# A minibinder against a Chryseobacterium transposase

A cysteine lay in the middle of the site on this Chryseobacterium transposase, partway along a β-strand flanked by aromatic and aliphatic side chains. The starting binder, 79 residues long, laid its first helix across that strand and paired its own first strand with it.

Target sequence: MVNNTERFECGYVYHIYSHAVGKDLIFREDENYQYFLNKLLKYIIPVADIYAYCLLPNHFHLLLRFKDVNENEHKYLMKPFSNLLNAYAKAYNKRYNRKGALFLDFLKRKKLIMKSI

Starting binder: NEPERKELLEVIVEMFEDARKEYREFGPDFSVHGGLVLPYDDDFSDLLEEVEENNPEAEYVEMEEVDDFVIISMRLKAN

Here is the predicted structure of the unmutated complex.
Amino acid sequence: MVNNTERFECGYVYHIYSHAVGKDLIFREDENYQYFLNKLLKYIIPVADIYAYCLLPNHFHLLLRFKDVNENEHKYLMKPFSNLLNAYAKAYNKRYNRKGALFLDFLKRKKLIMKSI
Amino acid sequence: NEPERKELLEVIVEMFEDARKEYREFGPDFSVHGGLVLPYDDDFSDLLEEVEENNPEAEYVEMEEVDDFVIISMRLKAN
Repeated sequence: MVNNTERFECGYVYHIYSHAVGKDLIFREDENYQYFLNKLLKYIIPVADIYAYCLLPNHFHLLLRFKDVNENEHKYLMKPFSNLLNAYAKAYNKRYNRKGALFLDFLKRKKLIMKSI
Repeated sequence: NEPERKELLEVIVEMFEDARKEYREFGPDFSVHGGLVLPYDDDFSDLLEEVEENNPEAEYVEMEEVDDFVIISMRLKAN
């Protein structure tokens, strides 16, 4: 738990992942994956260069590098993820007549130290 | 930046390897969707070949051009 809540900083590569609550699924059918990808591109590309993603039935992984920005790095960079997850969860809950949180209440992330020599 | 690109590719390969291991733990009713989001590059055929070689369980691997990016996708269906 300790090193999975690093603060977001511009210019660094992060491995970001989040898990569904309990034993819930976040992807049940192909349309869920496509919807998530559309929202991911919409909300995250303005603040990051996305390199890769993996979408599993109960969690996802992202690999990305944040772009340079002039504002408070962590809060500014975190908000697009909140918007993404909120938009997805609302659509998911509506589609399946589900209530309550879909994702755990924190976005797990790890800053990667790239050894480019 | 070529050295940074090589190091990044190694991380991506590791991430997909971990996803394949987790996929096997989900059973036959689940699928995994993975992909690369890359700037335009005219050597996409080599990259697609590498993705297919590293993901032999992939049911589907495709390349899509979206604006300034190329998305290379795979799906693993349990079965």

All structures and outcomes here were computed, and none was confirmed by experiment. Each mutant was compared with its parent, the best design at that point. Mutations always refer to binder residues.

## 1. L8Y

L8, in the binder's first helix, rested against target Y51, L63 and M114. With tyrosine there, the binder was predicted to bind the target less readily. The mutant could not be placed reliably on the target, perhaps because a rigid ring with a polar hydroxyl fitted this hydrophobic pocket poorly.

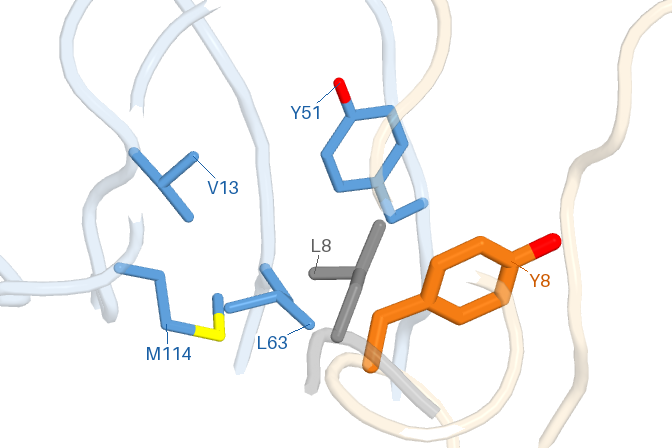
L8Y with target V13, Y51, L63 and M114, showing the old side chain in gray, the new one in orange and the target's residues in blue. The close-ups each come from a single predicted structure, whose polar contacts are dashed; the text follows the consensus of the predictions, so the two can differ.

## 2. Y23H

Y23, later in the same helix, only grazed target L56. The Y23H mutant looked like a far better binder in the prediction and became the parent. The histidine made no consistent contact with the target, so the contacts did not explain the gain.

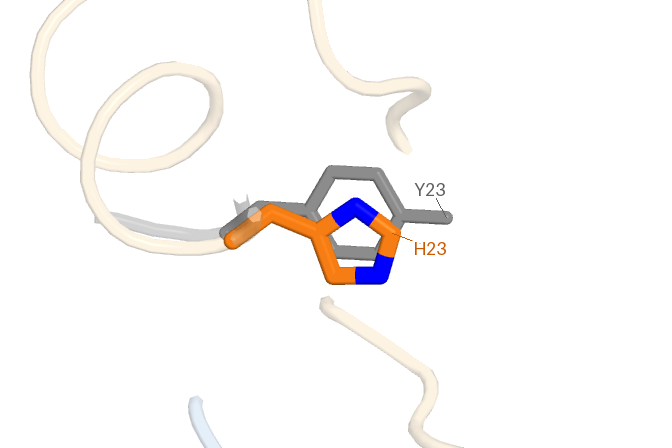
Y23H, with no target residue near enough to be drawn.

## 3. V11L/F69I

Helix residue V11 touched target L63 and L112, while F69, in the third strand, lay against target I45. Together, the mutations were predicted to disfavor complex formation. L11 kept L112 but lost L63, I69 hardly reached I45, and binder E7 lost its hydrogen bond to the backbone of target K115. Either substitution could have loosened the packing.

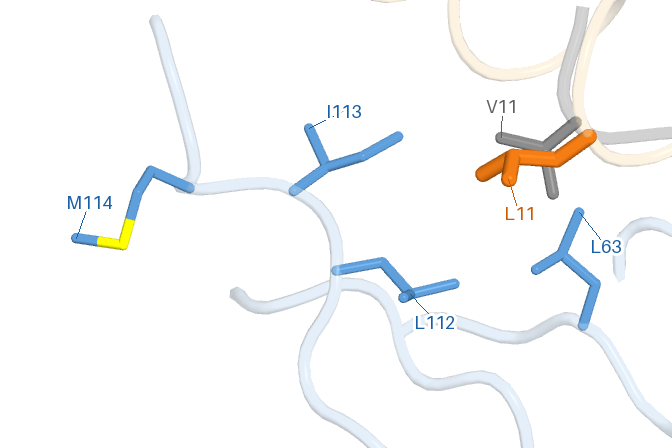
V11L with target L63, L112, I113 and M114.

## 4. F30Q

F30, in the loop after the helix, packed against target L25 and P57. Given glutamine instead, the binder was expected to bind much less readily. Q30 stayed on P57 but no longer reached L25. In this parent, a polar amide may have been a poor substitute for a ring covering both nonpolar residues.

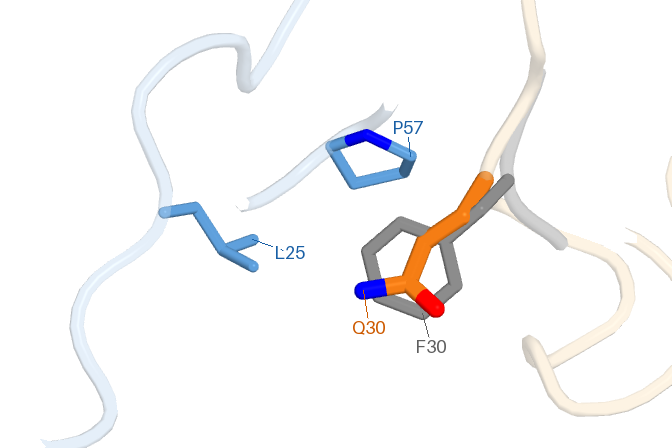
F30Q with target L25 and P57.

## 5. L8A

In the parent, L8 sat among target V13, Y51 and M114. The L8A mutant was modelled as a much weaker binder. Alanine retained only Y51. Binder E7 lost its hold on target M114 and K115, and binder A19 left target C54, although binder E22 gained packing on target H59. A methyl group probably left the pocket underfilled and let the helix shift.

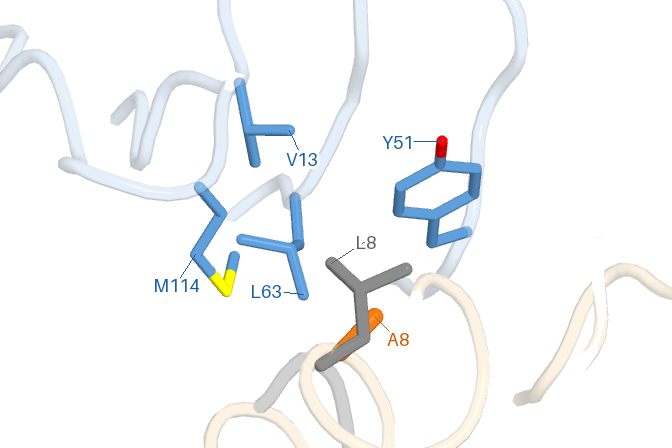
L8A with target V13, Y51, L63 and M114.

## 6. L8E

This mutation put a carboxylate where L8 met target V13, Y51 and M114. The prediction was that it strongly disfavored complex formation. No dependable bound arrangement emerged, consistent with the cost of burying a charge among nonpolar side chains.

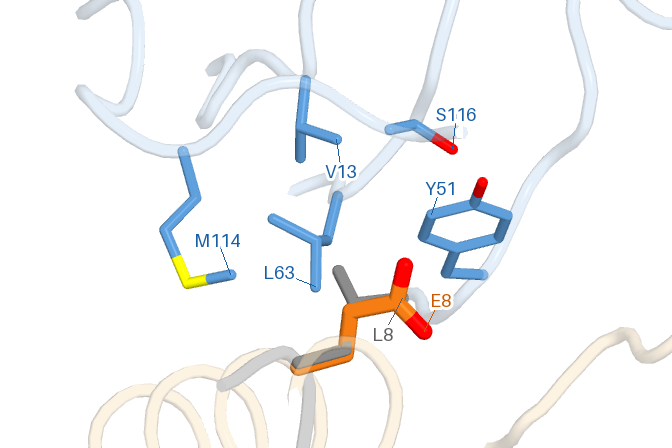
L8E with target V13, Y51, L63, M114 and S116.

## 7. F16W

F16, midway along the helix, lay on target C54, the central cysteine. Carrying tryptophan, the binder was predicted to bind far less readily. W16 still touched C54, but binder V11 lost target L112 and binder I71 lost target L41. Losses so far apart suggested that the larger ring disturbed how both helix and sheet sat on the target.

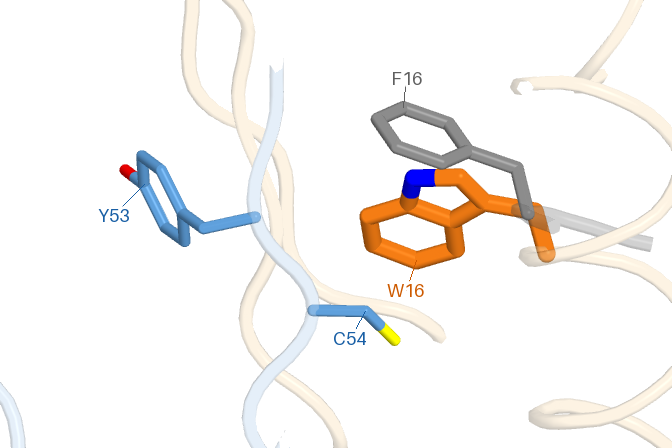
F16W with target Y53 and C54.

## 8. N1E/I12V

N1, at the binder's N-terminus, brushed target S116 and I117, and helix residue I12 packed against target A52 and L63. The double mutant looked much worse than the parent in the model. E1 had no lasting contact, and V12 kept only A52. Binder E7 also lost its bond to target K115, and binder A19 lost target C54. The shorter valine may have left a gap, but its effect could not be separated from that of the new charge.

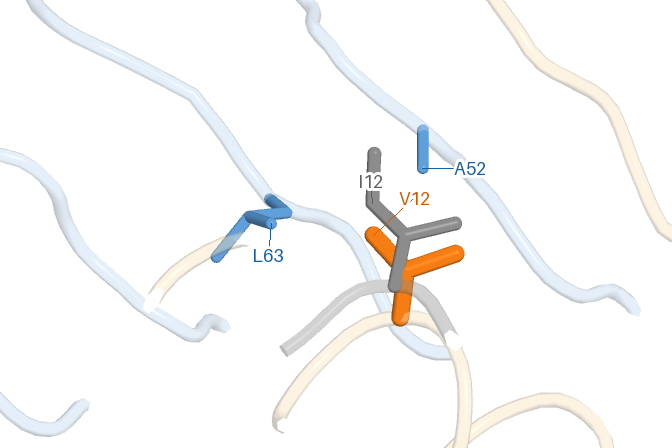
I12V with target A52 and L63.

## 9. E22Y

E22, toward the end of the helix, lay against target L56 and hydrogen-bonded to target H59. E22Y was computed to work strongly against complex formation. The tyrosine packed on L56, N58 and H59 without that bond. Binder D18 gained hydrogen bonds to target H59 and H61, and binder V11 reached target H15. However, binder F16 and A19 both left target C54, and binder E7 lost its bond to target K115. The ring seemed to gain peripheral contacts by displacing the helix from the center.

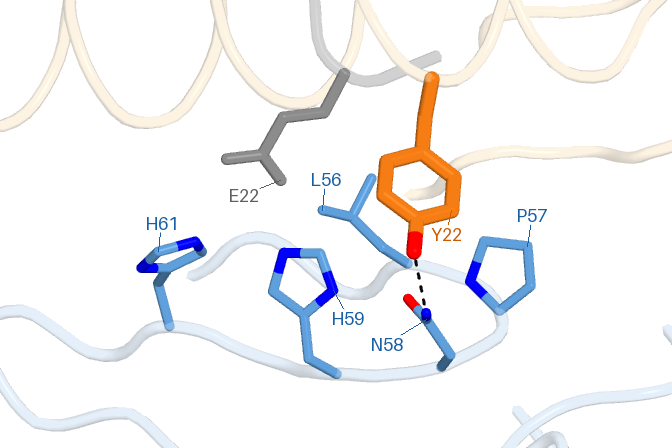
E22Y with target L56, P57, N58, H59 and H61.

## 10. L8F/F26W

These mutations enlarged residues at opposite ends of the helix: L8, which touched target V13, Y51 and M114, and F26, which covered target L56, P57 and N58. The resulting binder was expected to bind far less readily. The model found no convincing placement for it. Crowding at position 8 would agree with L8Y, though the tryptophan could also have been responsible.

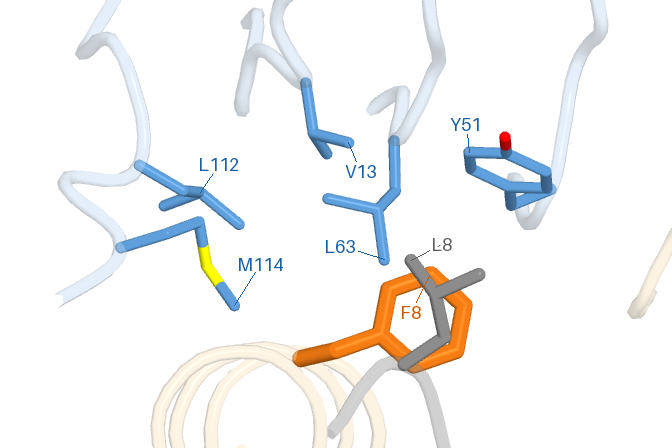
L8F with target V13, Y51, L63, L112 and M114.

## 11. H33I

H33, in the binder's first strand, packed on target Y33 and formed a backbone hydrogen bond with target L55. The H33I mutant was predicted to be a better binder and became the new parent. Isoleucine kept both interactions and added side-chain packing against L55. Being nonpolar and β-branched, it probably suited both the hydrophobic surface and the strand conformation.

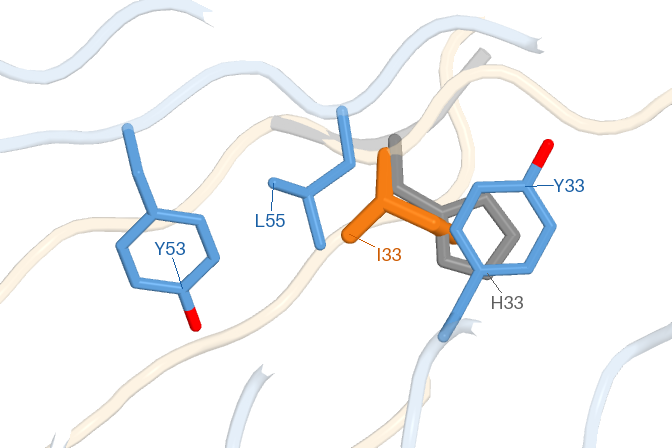
H33I with target Y33, Y53 and L55.

## 12. F16S

Here a small polar side chain replaced the F16 ring that lay on target C54. By the prediction, this greatly disfavored complex formation. The mutant had no reliable bound structure. Taken with F16W, this suggested a space that phenylalanine filled well, with serine leaving a cavity and tryptophan crowding it.

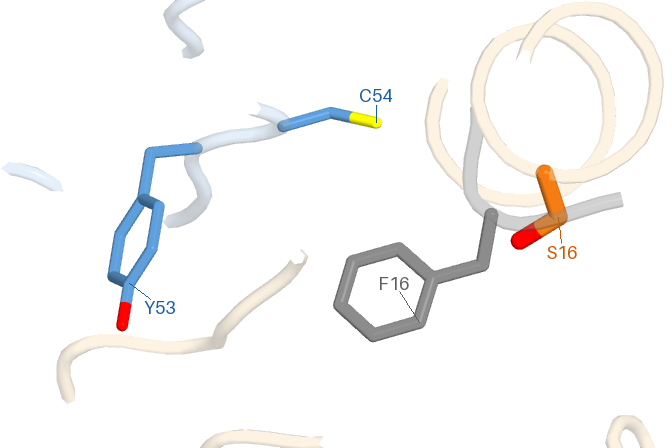
F16S with target Y53 and C54.

## 13. F26M

F26, near the helix's C-terminal end, rested on the target loop at P57 and N58. With methionine, the modelled binder bound less readily. M26 retained P57 but lost N58. A flexible chain probably covered this loop less fully than the flat phenyl ring had.

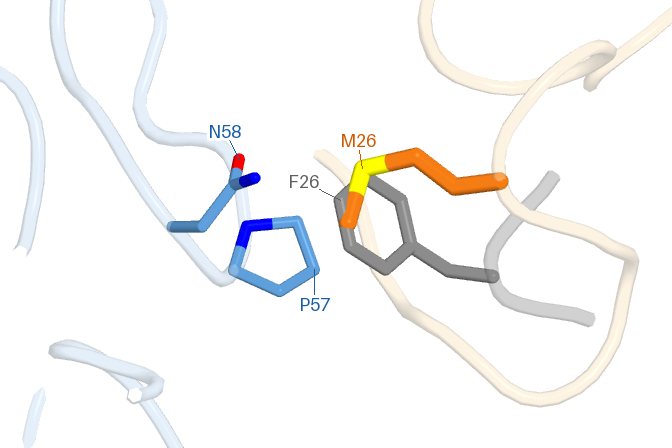
F26M with target P57 and N58.

## 14. E4D/V32L

E4, just before the helix, formed a salt bridge with target R65 and touched target M114. V32, just before the first strand, packed on target L56. The double mutant looked like a better binder in the prediction and took over as parent.

D4 gave up those contacts, instead packing on target K115 and hydrogen-bonding with it backbone to backbone. Binder N1 gained a backbone hydrogen bond to target R65, and binder P3 moved from target I117 to V13 and Y51. L32 stayed on L56. The rearranged N-terminus may have fitted better, or leucine may have covered L56 more fully; neither mutation was tried alone.

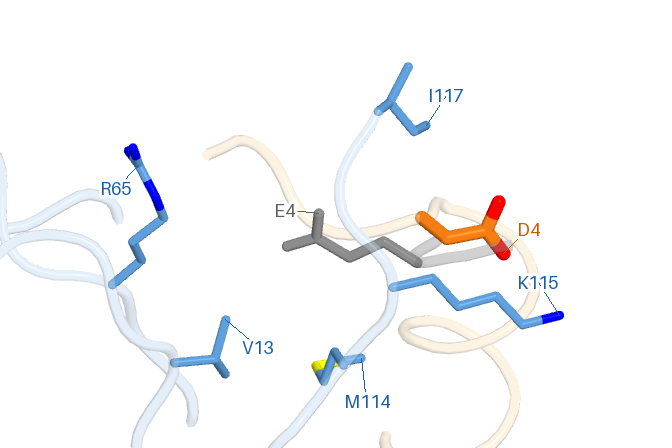
E4D with target V13, R65, M114, K115 and I117.

## 15. V11A/V37I

V11 touched target L63. V37, in the first strand, packed on target I50 and Y51 and bonded to the Y51 backbone. The pair of mutations was predicted to hinder complex formation. A11 still met L63, while I37 kept the backbone bond and packed on I50 and Y53. Binder M15 gained target H15 and binder E22 bonded to target H61, but binder L8 lost target L63 and M114, and binder F30 lost target L25. Either mutation might have shifted the binder enough to loosen those hydrophobic contacts.

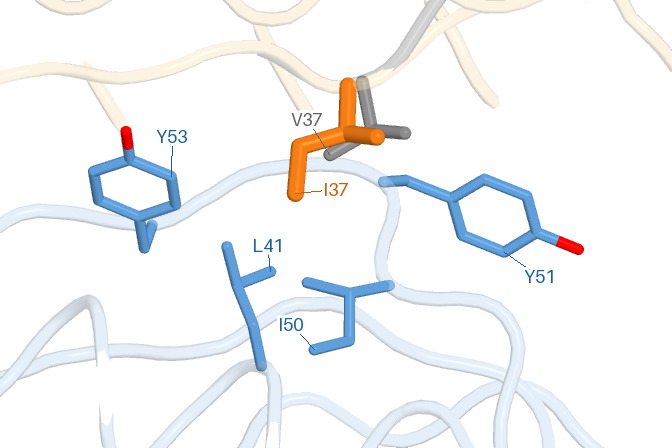
V37I with target L41, I50, Y51 and Y53.

## 16. S73Q

S73, in the third strand, hydrogen-bonded to target Y53. With glutamine in its place, the binder was expected to bind less readily. Q73 still bonded to Y53, but binder E62 lost its hydrogen bond to target Q34. The longer side chain may have been harder to accommodate, though the contacts gave no firm explanation.

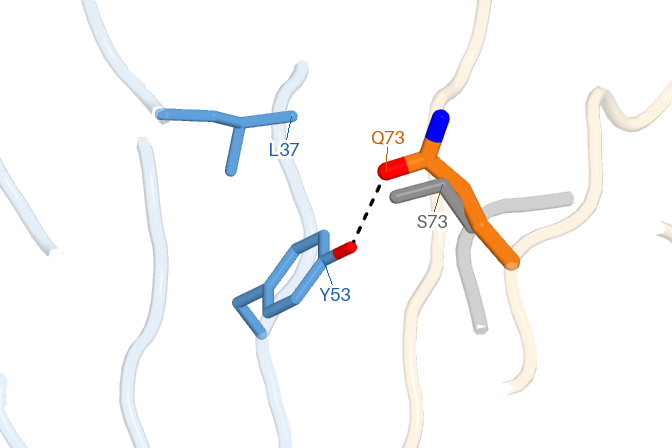
S73Q with target L37 and Y53.

## 17. F30Q

F30 still lay against target L25 and P57 when this mutation was repeated in a parent that had acquired H33I and E4D/V32L. The mutant looked neither better nor worse than its parent in the model, and was not kept. Q30 only skimmed target L25, Y33 and P57, and the bond from binder E62 to target Q34 was lost. The contacts did not account for the contrast with mutant 4, although nearby L32 and I33 may have made the ring less necessary.

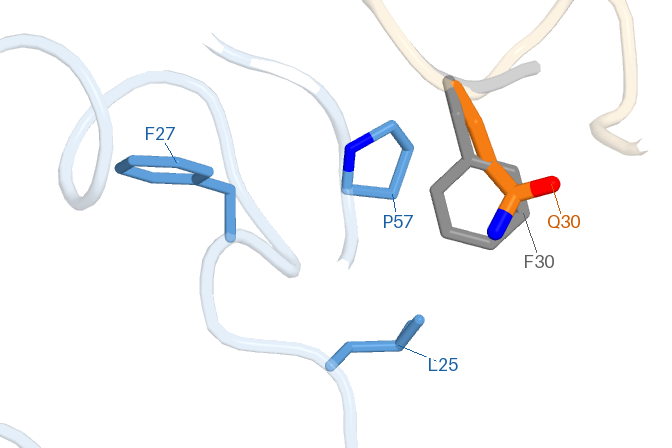
F30Q with target L25, F27 and P57.

## 18. G34L

G34, within the paired first strand, made only glancing contact with target Y53. G34L was computed to disfavor complex formation. The leucine packed on target C54, and binder F16 gained target A52. Meanwhile, binder A19, H23 and E62 lost target L56, P57 and Q34, respectively. A side chain here probably took up room that the helix needed to lie close to the target.

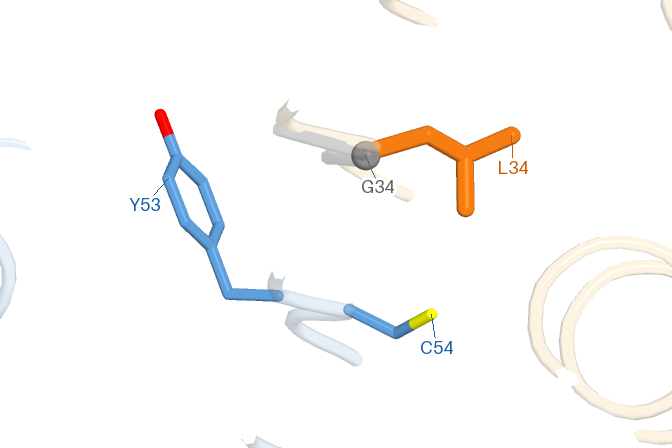
G34L with target Y53 and C54.

## The final design

The best design was mutant 14, which carried E4D/Y23H/V32L/H33I. It was predicted to bind far better than the starting design, with a confidently modelled interface.

Final binder: NEPDRKELLEVIVEMFEDARKEHREFGPDFSLIGGLVLPYDDDFSDLLEEVEENNPEAEYVEMEEVDDFVIISMRLKAN

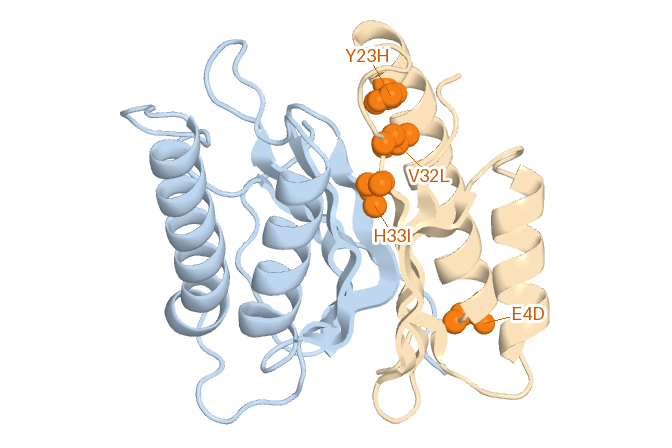
The final complex, with the target in pale blue, the binder in pale orange and the side chains that differ from the start as orange spheres.

## What the target wanted

The predictions favored a closely fitted hydrophobic helix face beside a paired strand. Binder L8 filled the pocket at target Y51, L63 and M114, where smaller, charged and aromatic replacements all fared worse. Binder V11, I12 and M15 continued the packing over target A52 and L63, while binder F16 and A19 covered target C54. At position 16, phenylalanine beat both serine and tryptophan.

Along the strand, binder I33, G35 and V37 made backbone hydrogen bonds with target L55, Y53 and Y51. The models preferred isoleucine to histidine at binder position 33, and glycine to leucine at 34.

At the edges, they favored binder E22 bonding to target H59, a phenyl ring at 26 over target P57 and N58, and a small serine at 73 beside target Y53. The value of binder F30 depended on the parent. Histidine at 23 gave the largest predicted gain for no evident reason, though it did touch target P57 in the final design. D4 and L32 were supported only as a pair.

The changes to avoid, by these predictions, were cavities or charge under the helix, and extra bulk at binder positions 16, 22 or 34, where larger side chains kept or gained local contacts while others were lost across the site.